Designing an antibody against a Verrucomicrobiota protein

The target is a fatty acid desaturase domain-containing protein from Verrucomicrobiota, and the sequence used may be just one domain of it. Its binding site is mostly helical, with many lysines and arginines set among acidic and aromatic side chains.

Target sequence: MLTDRTKFIRWYVSPYNRLKQIPRGDGAFVALSMGFFLCERYYRIKSNTITQHNKTEPFLKKAAWDFDCDLKLFRHFWFLFRHGMQHQGQPKKKIKDYQLGGKTYRYKWMIGAEFGERPSLCVNNGRKIIAINPWKFTRFMLTRFIRNPEILRRSISHSLGDIFPLPPGCQCSEKPY

Starting antibody Fv: VH: EVQLQESGPSLVKPSQTLSLTCSVTGDSITIFIYSWIRKFPGNKLEYMGYISPGGVTLYHPSLKSRISITRDTSKNQHYLQLSSVTTEDTATYYCANLELGYWGEGTLVTVSA VL: DIVLTQSPATLSVTPGDSVSLSCRASQSIDNELHWYQQKSHESPRLLIKYANTRASGIPSRFSGSGSGTDFTLSINSVETEDFGMYFCQQDYEKPVTFGGGTKLEIK

Modelled complex:
Amino acid sequence: MLTDRTKFIRWYVSPYNRLKQIPRGDGAFVALSMGFFLCERYYRIKSNTITQHNKTEPFLKKAAWDFDCDLKLFRHFWFLFRHGMQHQGQPKKKIKDYQLGGKTYRYKWMIGAEFGERPSLCVNNGRKIIAINPWKFTRFMLTRFIRNPEILRRSISHSLGDIFPLPPGCQCSEKPY
Amino acid sequence: EVQLQESGPSLVKPSQTLSLTCSVTGDSITIFIYSWIRKFPGNKLEYMGYISPGGVTLYHPSLKSRISITRDTSKNQHYLQLSSVTTEDTATYYCANLELGYWGEGTLVTVSA
Amino acid sequence: DIVLTQSPATLSVTPGDSVSLSCRASQSIDNELHWYQQKSHESPRLLIKYANTRASGIPSRFSGSGSGTDFTLSINSVETEDFGMYFCQQDYEKPVTFGGGTKLEIK
């Protein structure tokens, strides 16, 4: 029987390490995407908002706190990167902040190994850039899961056996009824 | 199996600096926020401040002019310094990881002449 | 700062009674309220996190409820080991604050 820790290492930590070995940082967007869903999972468990899919501010506040990041910057980072990557495969170029009256904000984005684990705001010729190290951001979340046994247990399904077995008695069909 | 242990002098004279050490075993102090909290005679708890995973500190406004929290990651220890103490600083001092619910045993520090 | 007001200050009961302890926040803190027990000469012990979730190893006679500004810790059938101090704590915003405490004592 695999422990929850062993499952988490095999399912998330090991693939992360493989992505990091891809030359020129070509695994960076995939690693960053993992960081975002792990961050959301961790902080939704922590803030008891797992079933409240449209409620984002409570978990963003807790994440920003742990990352030592200004909440406004972390929120803008989240909507620029997370939403863009989910729907378009790359960060957006503008977002609306409904916590600030629906005002539109425009950003450029950067990812790179020279940046830190938390988002940073850079300004060049009046243009605002939100930057992140995709590897450090994601590693921050991987480490926190491993070192928090309660959240780790709640994140790993005990109803599934080893990696991806069919449940007993499960019959699957590709044909319509 | 995370353990926190406070250590330092149990008696400090007024106007001196109170210095305490929190030793952590079973986890790295660079993963979670670690906090200092004190309990006064009469059972009142006061949150004093914290040090973040990244080494950033935050202090209660009433203590900001007198408090310093630092750490040594190689020793897995963090430290509290409180300057210019008075008898009103007599309390039991705790270090804690509030996220995981781990507290040290506490150390009573008495400030008296 | 967010002020947490606990009531009553002292609650005297006989073992077997069921009790409720109140914590009121000076502003909405959603569900970000936690309950601690502290017995004499011991460190605080986390009982309830996020208003209603028992911490690991906490007996089922402890339960929490509430959201926003009004929170309740309930102890169903108090046992002799339950006497001591109870504190609420918020981490909705910085700085973290504690309530003034409720002393649960034997009648």
């Amino acid at each position: 029987m695999l422990t929850d820790r062993t499952k988490f290492i095999r399912w998330y930590v090991s693939p992360y390490n493989r992505l990091k070995q891809i030359p020129r940082g070509d695994g960076a967007f995939v690693a960053l995407s993992m960081g975002f869903f792990l961050c959301e999972r961790y902080y939704r468990i922590k803030s008891n908002t797992i079933t409240q899919h449209n409620k984002t501010e409570p978990f963003l506040k807790k994440a920003a706190w742990d990352f030592d990041c200004d909440l406004k910057l972390f929120r803008h980072f989240w909507f620029l990167f997370r939403h863009g990557m989910q729907h378009q495969g790359q960060p957006k170029k503008k977002i609306k902040d409904y916590q600030l009256g629906g005002k539109t904000y425009r950003y450029k984005w950067m990812i790179g190994a020279e940046f830190g684990e938390r988002p940073s705001l850079c300004v060049n010729n009046g243009r605002k850039i939100i930057a992140i190290n995709p590897w450090k951001f994601t590693r921050f979340m991987l480490t926190r899961f491993i070192r928090n046994p309660e959240i780790l247990r709640r994140s790993i399904s005990h109803s599934l056996g080893d990696i991806f077995p069919l449940p007993p008695g499960c019959q699957c069909s590709e044909k319509p009824y | 199996e995370v353990q926190l242990q406070e250590s330092g002098p149990s008696l400090v004279k007024p106007s001196q600096t109170l210095s305490l050490t929190c030793s952590v075993t079973g986890d790295s102090i660079t993963i979670f926020i670690y906090s200092w909290i004190r309990k006064f005679p009469g059972n009142k708890l006061e949150y004093m401040g914290y040090i973040s995973p990244g080494g950033v500190t935050l202090y209660h406004p009433s203590l900001k002019s007198r408090i310093s929290i630092t750490r040594d990651t190689s020793k897995n220890q963090h430290y509290l310094q409180l300057s210019s103490v008075t008898t009103e600083d007599t309390a039991t001092y705790y270090c804690a990881n509030l996220e995981l619910g781990y507290w040290g045993e506490g150390t009573l520090v008495t400030v008296s002449a | 700062d967010i002020v947490l007001t606990q009531s009553p200050a002292t609650l005297s009961v006989t073992p077997g009674d069921s009790v409720s302890l109140s914590c009121r926040a000076s502003q909405s803190i959603d569900n970000e309220l936690h309950w601690y027990q502290q017995k004499s000469h011991e460190s605080p012990r986390l009982l309830i996190k996020y208003a209603n979730t028992r911490a690991s190893g906490i007996p089922s006679r402890f339960s929490g409820s509430g959201s926003g500004t009004d929170f309740t810790l309930s102890i169903n059938s108090v046992e002799t080991e339950d006497f001591g101090m109870y504190f609420c704590q918020q981490d909705y915003e910085k700085p973290v604050t504690f309530g003034g405490g409720t002393k649960l004592e034997i009648k």

The prefixes H: and L: mark the binder's heavy and light chains, each numbered sequentially, and unprefixed residues belong to the target. Every structure here is predicted, and every binding outcome is computed from those structures rather than measured. Each trial modifies the best design so far, and its replacements are carried forward only where stated.

1. H:Glu99 hydrogen-bonds to Tyr42 and forms salt bridges with Lys46 and Arg144, while L:Asp30 has no consistent target contact. Say we introduce H:Glu99→Asp and L:Asp30→Ser: gain, loss or no real change in binding? A large predicted loss. The variant cannot be placed reliably on the target. The shorter aspartate may fail to reach glutamate's partners, though the light-chain replacement could also contribute.

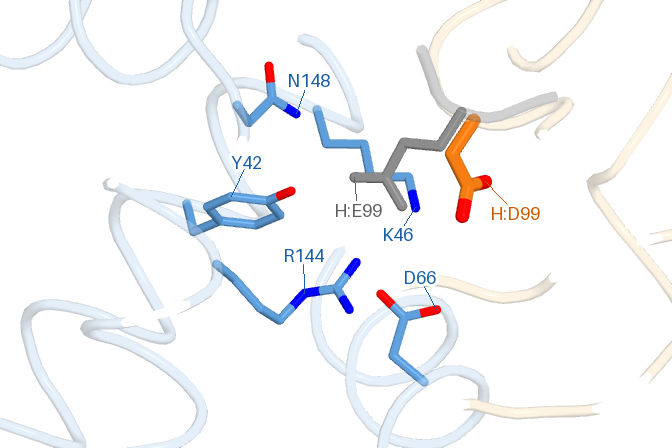
H:Glu99→Asp is overlaid on the earlier pose, with the old side chain gray, the new one orange, and target residues Tyr42, Lys46, Asp66 and Arg144 blue. Dashes in these pictures mark polar contacts in a single prediction; the text counts only contacts that most of the models share.

2. H:Gly54 grazes Asp68, and L:Asn31 hydrogen-bonds to the backbone of Ser47. Would the antibody bind better or worse after H:Gly54→Tyr and L:Asn31→Asp? Far worse, by prediction, with no dependable bound arrangement. Tyrosine may fit poorly, or the cost may come from aspartate lacking asparagine's side-chain hydrogen-bond donor.

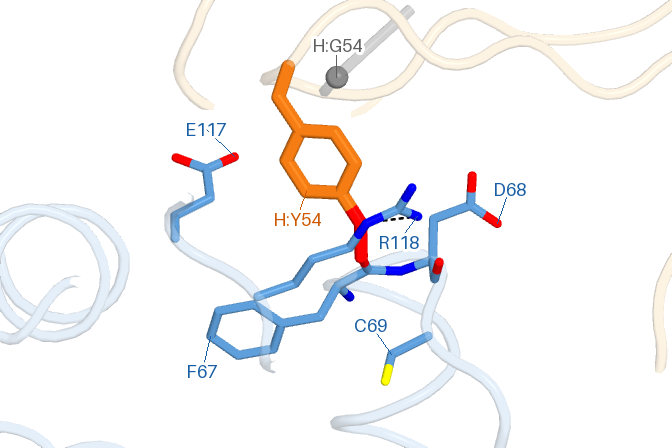
H:Gly54→Tyr is shown with the target's Phe67, Asp68, Glu117 and Arg118.

3. H:Ile33 only brushes Trp65 and Asp66, as H:Gly54 does Asp68. Do H:Ile33→Arg and H:Gly54→His leave binding better or worse than in the best design so far? Better, as modelled, and both are kept. H:Arg33 lies against Trp65 and forms a salt bridge with Asp66, although it also approaches the positive Lys46. H:His54 nestles among Phe67, Asp68, Glu117 and Phe140, hydrogen-bonding to the acidic residues. Complementing this acidic and aromatic patch probably outweighs the lost contact between L:Tyr50 and Ser47, but neither replacement can take sole credit.

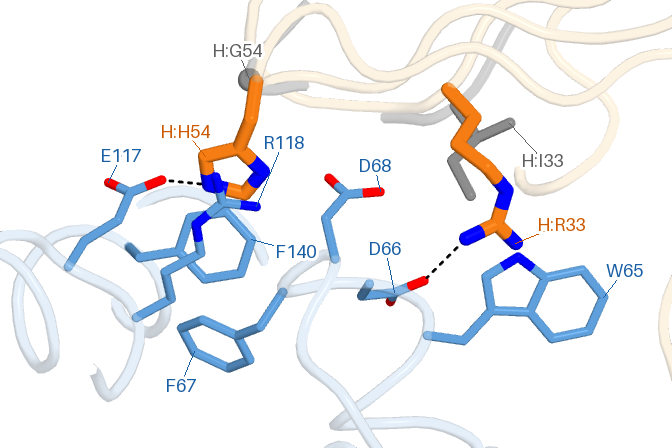
H:Ile33→Arg and H:Gly54→His are shown with the target's Trp65, Asp66, Phe67, Asp68, Glu117 and Phe140.

4. H:Ile31 rests on Thr143 and Arg147 and makes a backbone hydrogen bond to Arg144, while L:Tyr92 skims Lys61 and Trp65. How would you characterise the impact of H:Ile31→Leu and L:Tyr92→Trp on the bound state? The modelled complex is destabilised. H:Leu31 no longer packs against Arg147, and L:Trp92 leans on Lys61. H:Arg33 and H:Phe32 gain contacts, but H:Tyr50 loses Trp65 and H:His54 loses Phe140, suggesting that the new shapes disturb the wider fit.

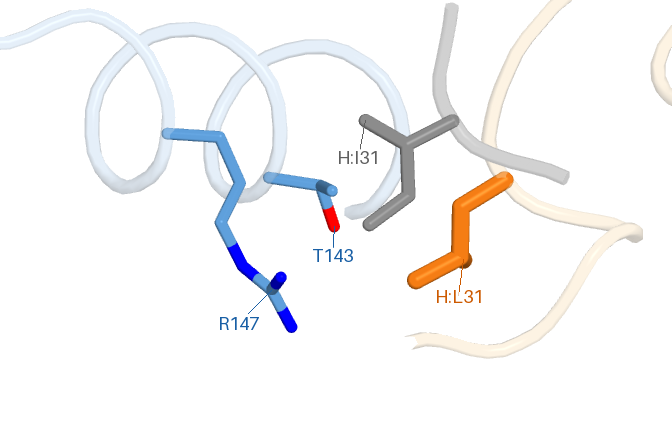
H:Ile31→Leu is shown with the target's Thr143 and Arg147.

5. H:Phe32 lies against Arg144 and Arg147, and L:Lys94 against Trp65. Are H:Phe32→Gln and L:Lys94→Ile together expected to enhance or reduce affinity? They are expected to reduce it sharply. No trustworthy complex emerges. An aromatic face suits arginine's flat, charged end, so losing the ring is a plausible cause, although its effect is not isolated.

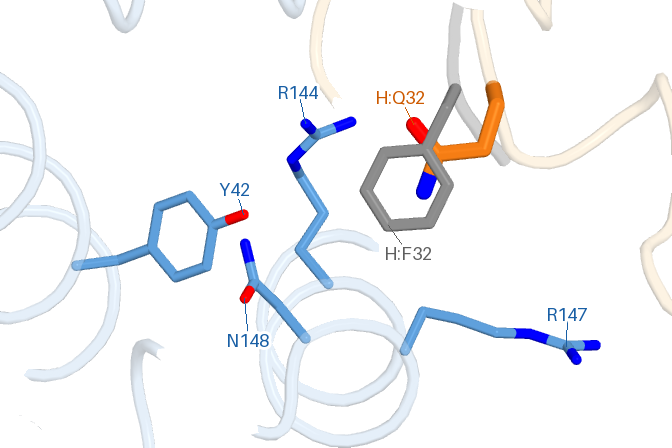
H:Phe32→Gln is shown with the target's Tyr42, Arg144, Arg147 and Asn148.

6. L:Thr53 has no regular partner, and L:Val96 scarcely reaches Trp65. If L:Thr53→Gln and L:Val96→Ile were made, would you call the result a stronger or weaker binder? Stronger, by prediction, and both are carried forward. L:Gln53 hydrogen-bonds to Asn48 and Arg154, while L:Ile96 settles against Trp65. Each longer side chain seems to close a gap with suitable chemistry, polar in one place and hydrophobic in the other.

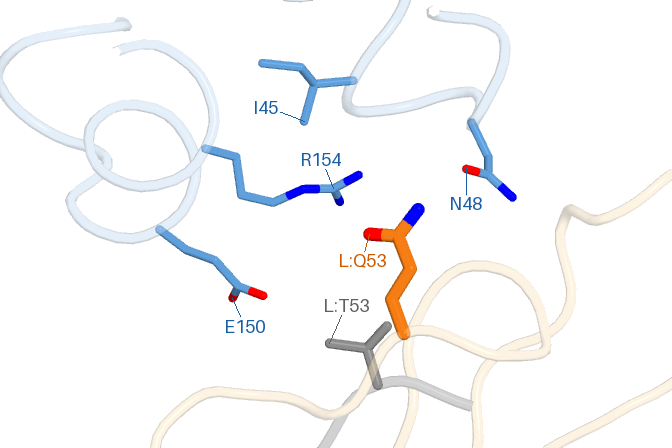
L:Thr53→Gln is shown with the target's Ile45, Asn48, Glu150 and Arg154.

7. L:Asn52 makes no lasting contact, whereas L:Tyr92 holds Lys61 through packing and a backbone hydrogen bond. Say we introduce L:Asn52→Ser and L:Tyr92→Met: gain, loss or no real change? A predicted loss. L:Ser52 is also unengaged, L:Met92 merely brushes Lys61 and Trp65, and H:Arg33 comes near the like-charged Lys46. Flexible methionine may support Lys61 less well than the tyrosine ring does.

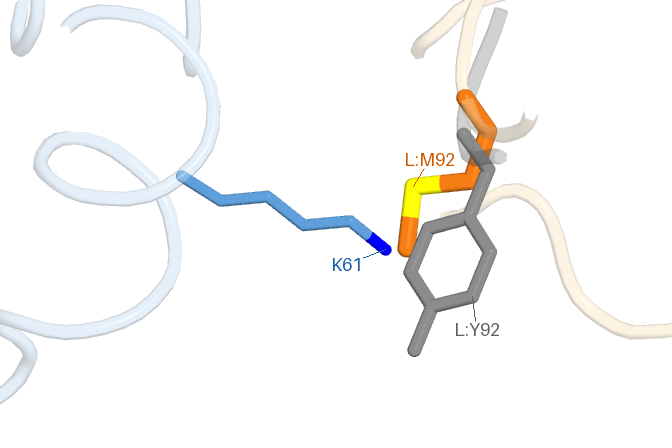
L:Tyr92→Met is shown with the target's Lys61.

8. H:Ile31 contacts Thr143, Arg144 and Arg147, while L:Tyr50 covers Lys46 and Ser47 and hydrogen-bonds to the Lys46 backbone. Would binding be better or worse after H:Ile31→Leu and L:Tyr50→Ser? Worse, according to the prediction. H:Leu31 keeps isoleucine's contacts this time, but L:Ser50 hardly reaches Lys46. H:Glu99 also stops packing against that lysine, though H:His54 gains Arg118. The missing ring is a likely cause, but leucine may share the cost.

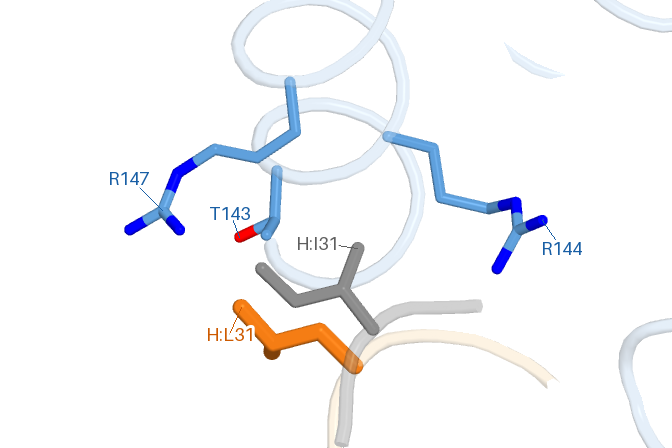
H:Ile31→Leu is shown with the target's Thr143, Arg144 and Arg147.

9. H:Ile31 sits against Thr143 and Arg147, and L:Ala55 has no stable contact. Should H:Ile31→Ser with L:Ala55→Val enhance or reduce affinity? The pair is expected to reduce it. H:Ser31 keeps only the backbone hydrogen bond to Arg144, and L:Val55 just grazes Glu150. Serine probably offers too little nonpolar surface to cover this helix.

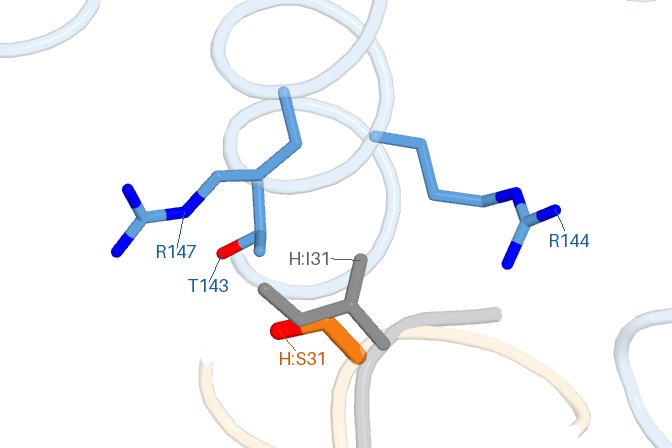
H:Ile31→Ser is shown with the target's Thr143, Arg144 and Arg147.

10. H:Leu100 rests on Asn148, and L:Tyr50 on Lys46 and Ser47. If H:Leu100→Glu and L:Tyr50→Val were made, would the binder be stronger or weaker? Much weaker, as computed. Its position on the target becomes uncertain, so no new contacts explain the result. Putting a charge at a packing position and removing an aromatic ring could each be costly.

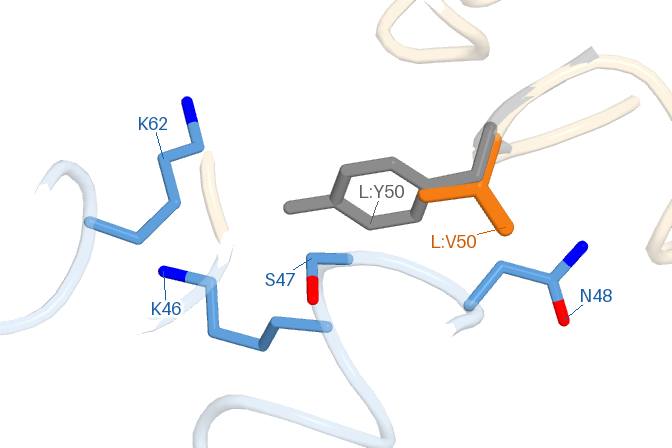
L:Tyr50→Val is overlaid on the earlier pose with the target's Lys46, Ser47, Asn48 and Lys62.

11. L:Glu32 forms salt bridges with Lys61 and Lys62 and packs against the latter. Does L:Glu32→Ser leave binding better or worse than in the best design so far? Better, by prediction, and it is kept. L:Ser32 hydrogen-bonds to Lys62, and L:Asn31 gains contacts with Ser47 and the Lys46 backbone. H:His54 picks up Arg118, while H:Glu99, L:Tyr50 and L:Asp91 give up some contact with Lys46 or Lys62. These exchanges do not clearly explain the gain. Exposed salt bridges often contribute little, and a smaller residue may let the loop settle more comfortably.

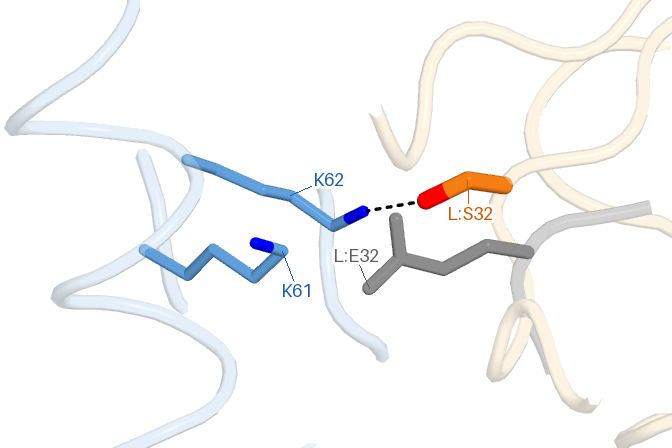
L:Glu32→Ser is shown with the target's Lys61 and Lys62.

12. H:Glu99 pairs with Lys46 and Arg144 and hydrogen-bonds to Tyr42, but lies near the negative Asp66. How would you characterise the impact of H:Glu99→Tyr on the bound state? The predicted complex is greatly destabilised. H:Tyr99 keeps a hydrogen bond to Tyr42 and packs against all these neighbours, yet the salt bridges vanish and contacts shift elsewhere. Packing apparently cannot substitute for a well-placed negative charge here.

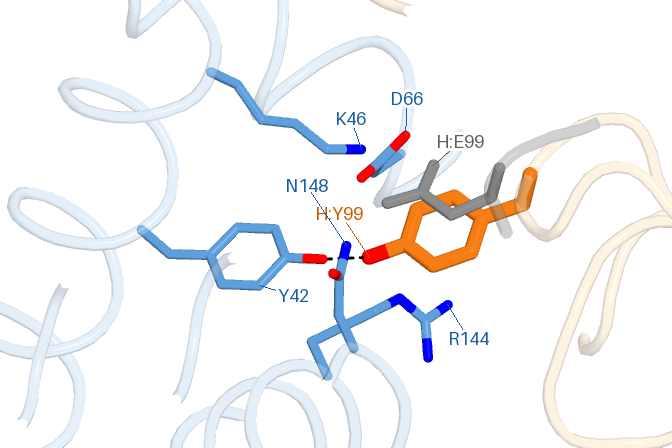
H:Glu99→Tyr is shown with the target's Tyr42, Lys46, Asp66 and Arg144.

13. H:Ser52 hydrogen-bonds to Asp68, and L:Tyr92 leans on Lys61. Say we introduce H:Ser52→Thr and L:Tyr92→Lys: gain, loss or no real change? A large computed loss. H:Thr52 touches Asp68 without the hydrogen bond, and L:Lys92 puts a positive charge beside Lys61. Among other shifts, H:Arg33 loses its salt bridge to Asp66. Repulsion and broken polar contacts may both contribute.

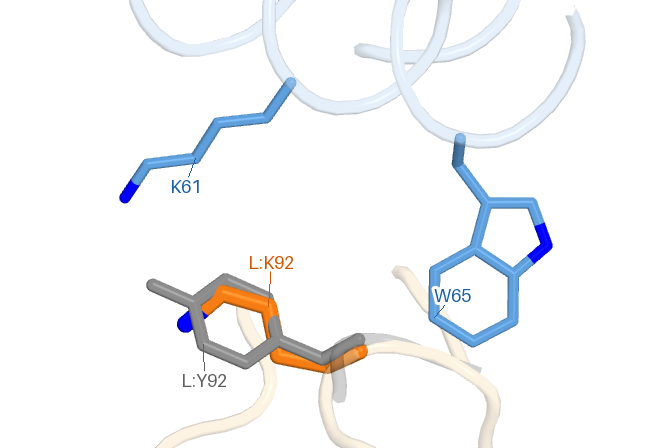
L:Tyr92→Lys is shown with the target's Lys61 and Trp65.

14. H:Ile31 covers Thr143 and Arg147, while H:His54 sits among Phe67, Asp68, Glu117, Arg118 and Phe140. Would binding be better or worse after H:Ile31→Thr and H:His54→Arg? Far worse, as modelled. H:Thr31 retains only the backbone bond to Arg144. H:Arg54 forms a salt bridge with Asp68 but presses against the positive Arg118 and abandons histidine's other partners. H:Arg33 also loses Asp66, and H:Ser52 its bond to Asp68. The new charge pairing probably cannot repay so much disruption.

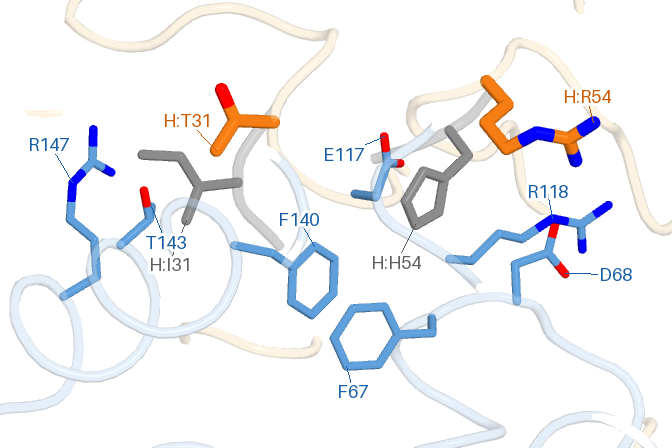
H:Ile31→Thr and H:His54→Arg are shown with the target's Asp68, Glu117, Arg118, Phe140, Thr143 and Arg147.

15. H:Leu100 contacts Asn148, and L:Ala55 now skims Glu150. Are H:Leu100→Phe and L:Ala55→Gln expected to enhance or reduce affinity? They are expected to reduce it. H:Phe100 reaches Arg147 as well as Asn148, while L:Gln55 stays peripheral. However, H:Ile31 loses Arg147, H:Arg33 trades Asp66 for Asp68, and H:Tyr50 loses its hydrogen bond to Trp65. The larger ring may nudge the heavy chain out of position.

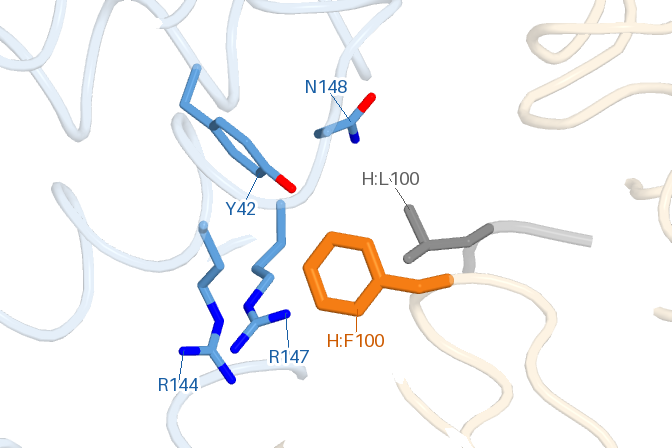
H:Leu100→Phe is shown with the target's Tyr42, Arg144, Arg147 and Asn148.

16. H:Arg33 forms a salt bridge with Asp66. If H:Arg33→Gly were made, would you call the result stronger or weaker? Much weaker, by prediction. H:Gly33 has no consistent partner, and H:Tyr50, H:His54 and L:Asn31 lose contacts, although L:Tyr92 gains a backbone bond to Lys61. This lone replacement suggests that arginine anchors the interface, through its charge, its bulk or both.

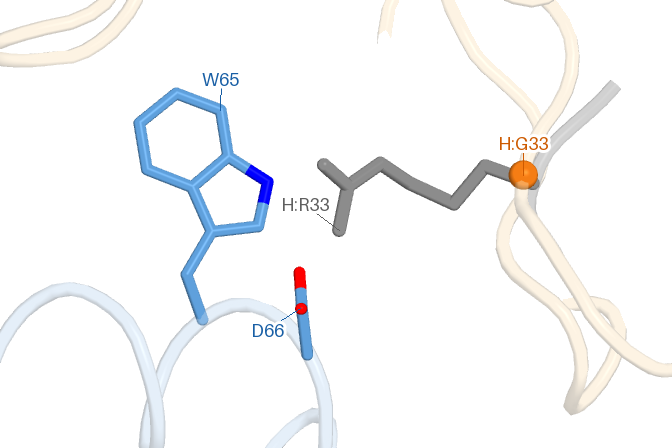
H:Arg33→Gly is shown with the target's Trp65 and Asp66.

The best design overall comes from trial 11 and is predicted to bind far better than the start. It carries H:Ile33→Arg, H:Gly54→His, L:Glu32→Ser, L:Thr53→Gln and L:Val96→Ile.

Final sequence: VH: EVQLQESGPSLVKPSQTLSLTCSVTGDSITIFRYSWIRKFPGNKLEYMGYISPHGVTLYHPSLKSRISITRDTSKNQHYLQLSSVTTEDTATYYCANLELGYWGEGTLVTVSA VL: DIVLTQSPATLSVTPGDSVSLSCRASQSIDNSLHWYQQKSHESPRLLIKYANQRASGIPSRFSGSGSGTDFTLSINSVETEDFGMYFCQQDYEKPITFGGGTKLEIK

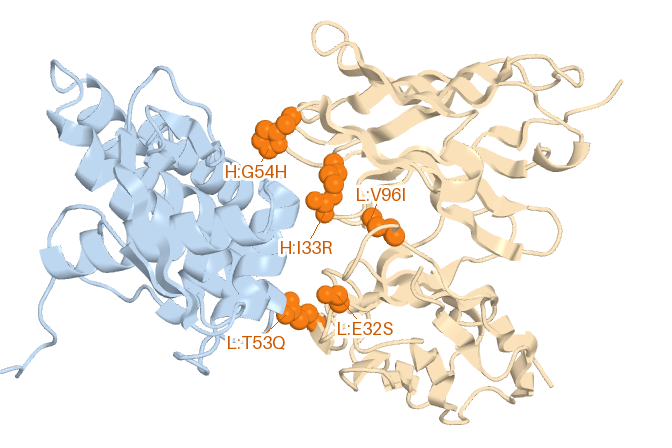
The whole final complex shows the target in pale blue, the binder in pale orange and the side chains that differ from the start as orange spheres.

The predictions favour a binder that matches this target's charges locally, with H:Glu99 reaching Lys46 and Arg144 and H:Arg33 facing Asp66. Beside Lys62, however, they prefer the small, polar L:Ser32 to glutamate. Single replacements support each of these choices.

Paired replacements give less certain support for the rest. Around Asp68, the predictions favour the hydrogen-bonding H:Ser52 and H:His54. Along the helix from Thr143 to Asn148, they favour nonpolar packing by H:Ile31, H:Phe32 and H:Leu100. In the light chain, they prefer the rings of L:Tyr50 and L:Tyr92 against lysines, hydrophobic L:Ile96 against Trp65, and the long, polar L:Gln53 near Arg154.

They argue against shortening or neutralising H:Glu99, stripping away H:Arg33, and removing the aromatic rings that meet basic residues. They also disfavour designs that place positive charge beside Lys61 or Arg118, or that add bulk at the expense of established contacts.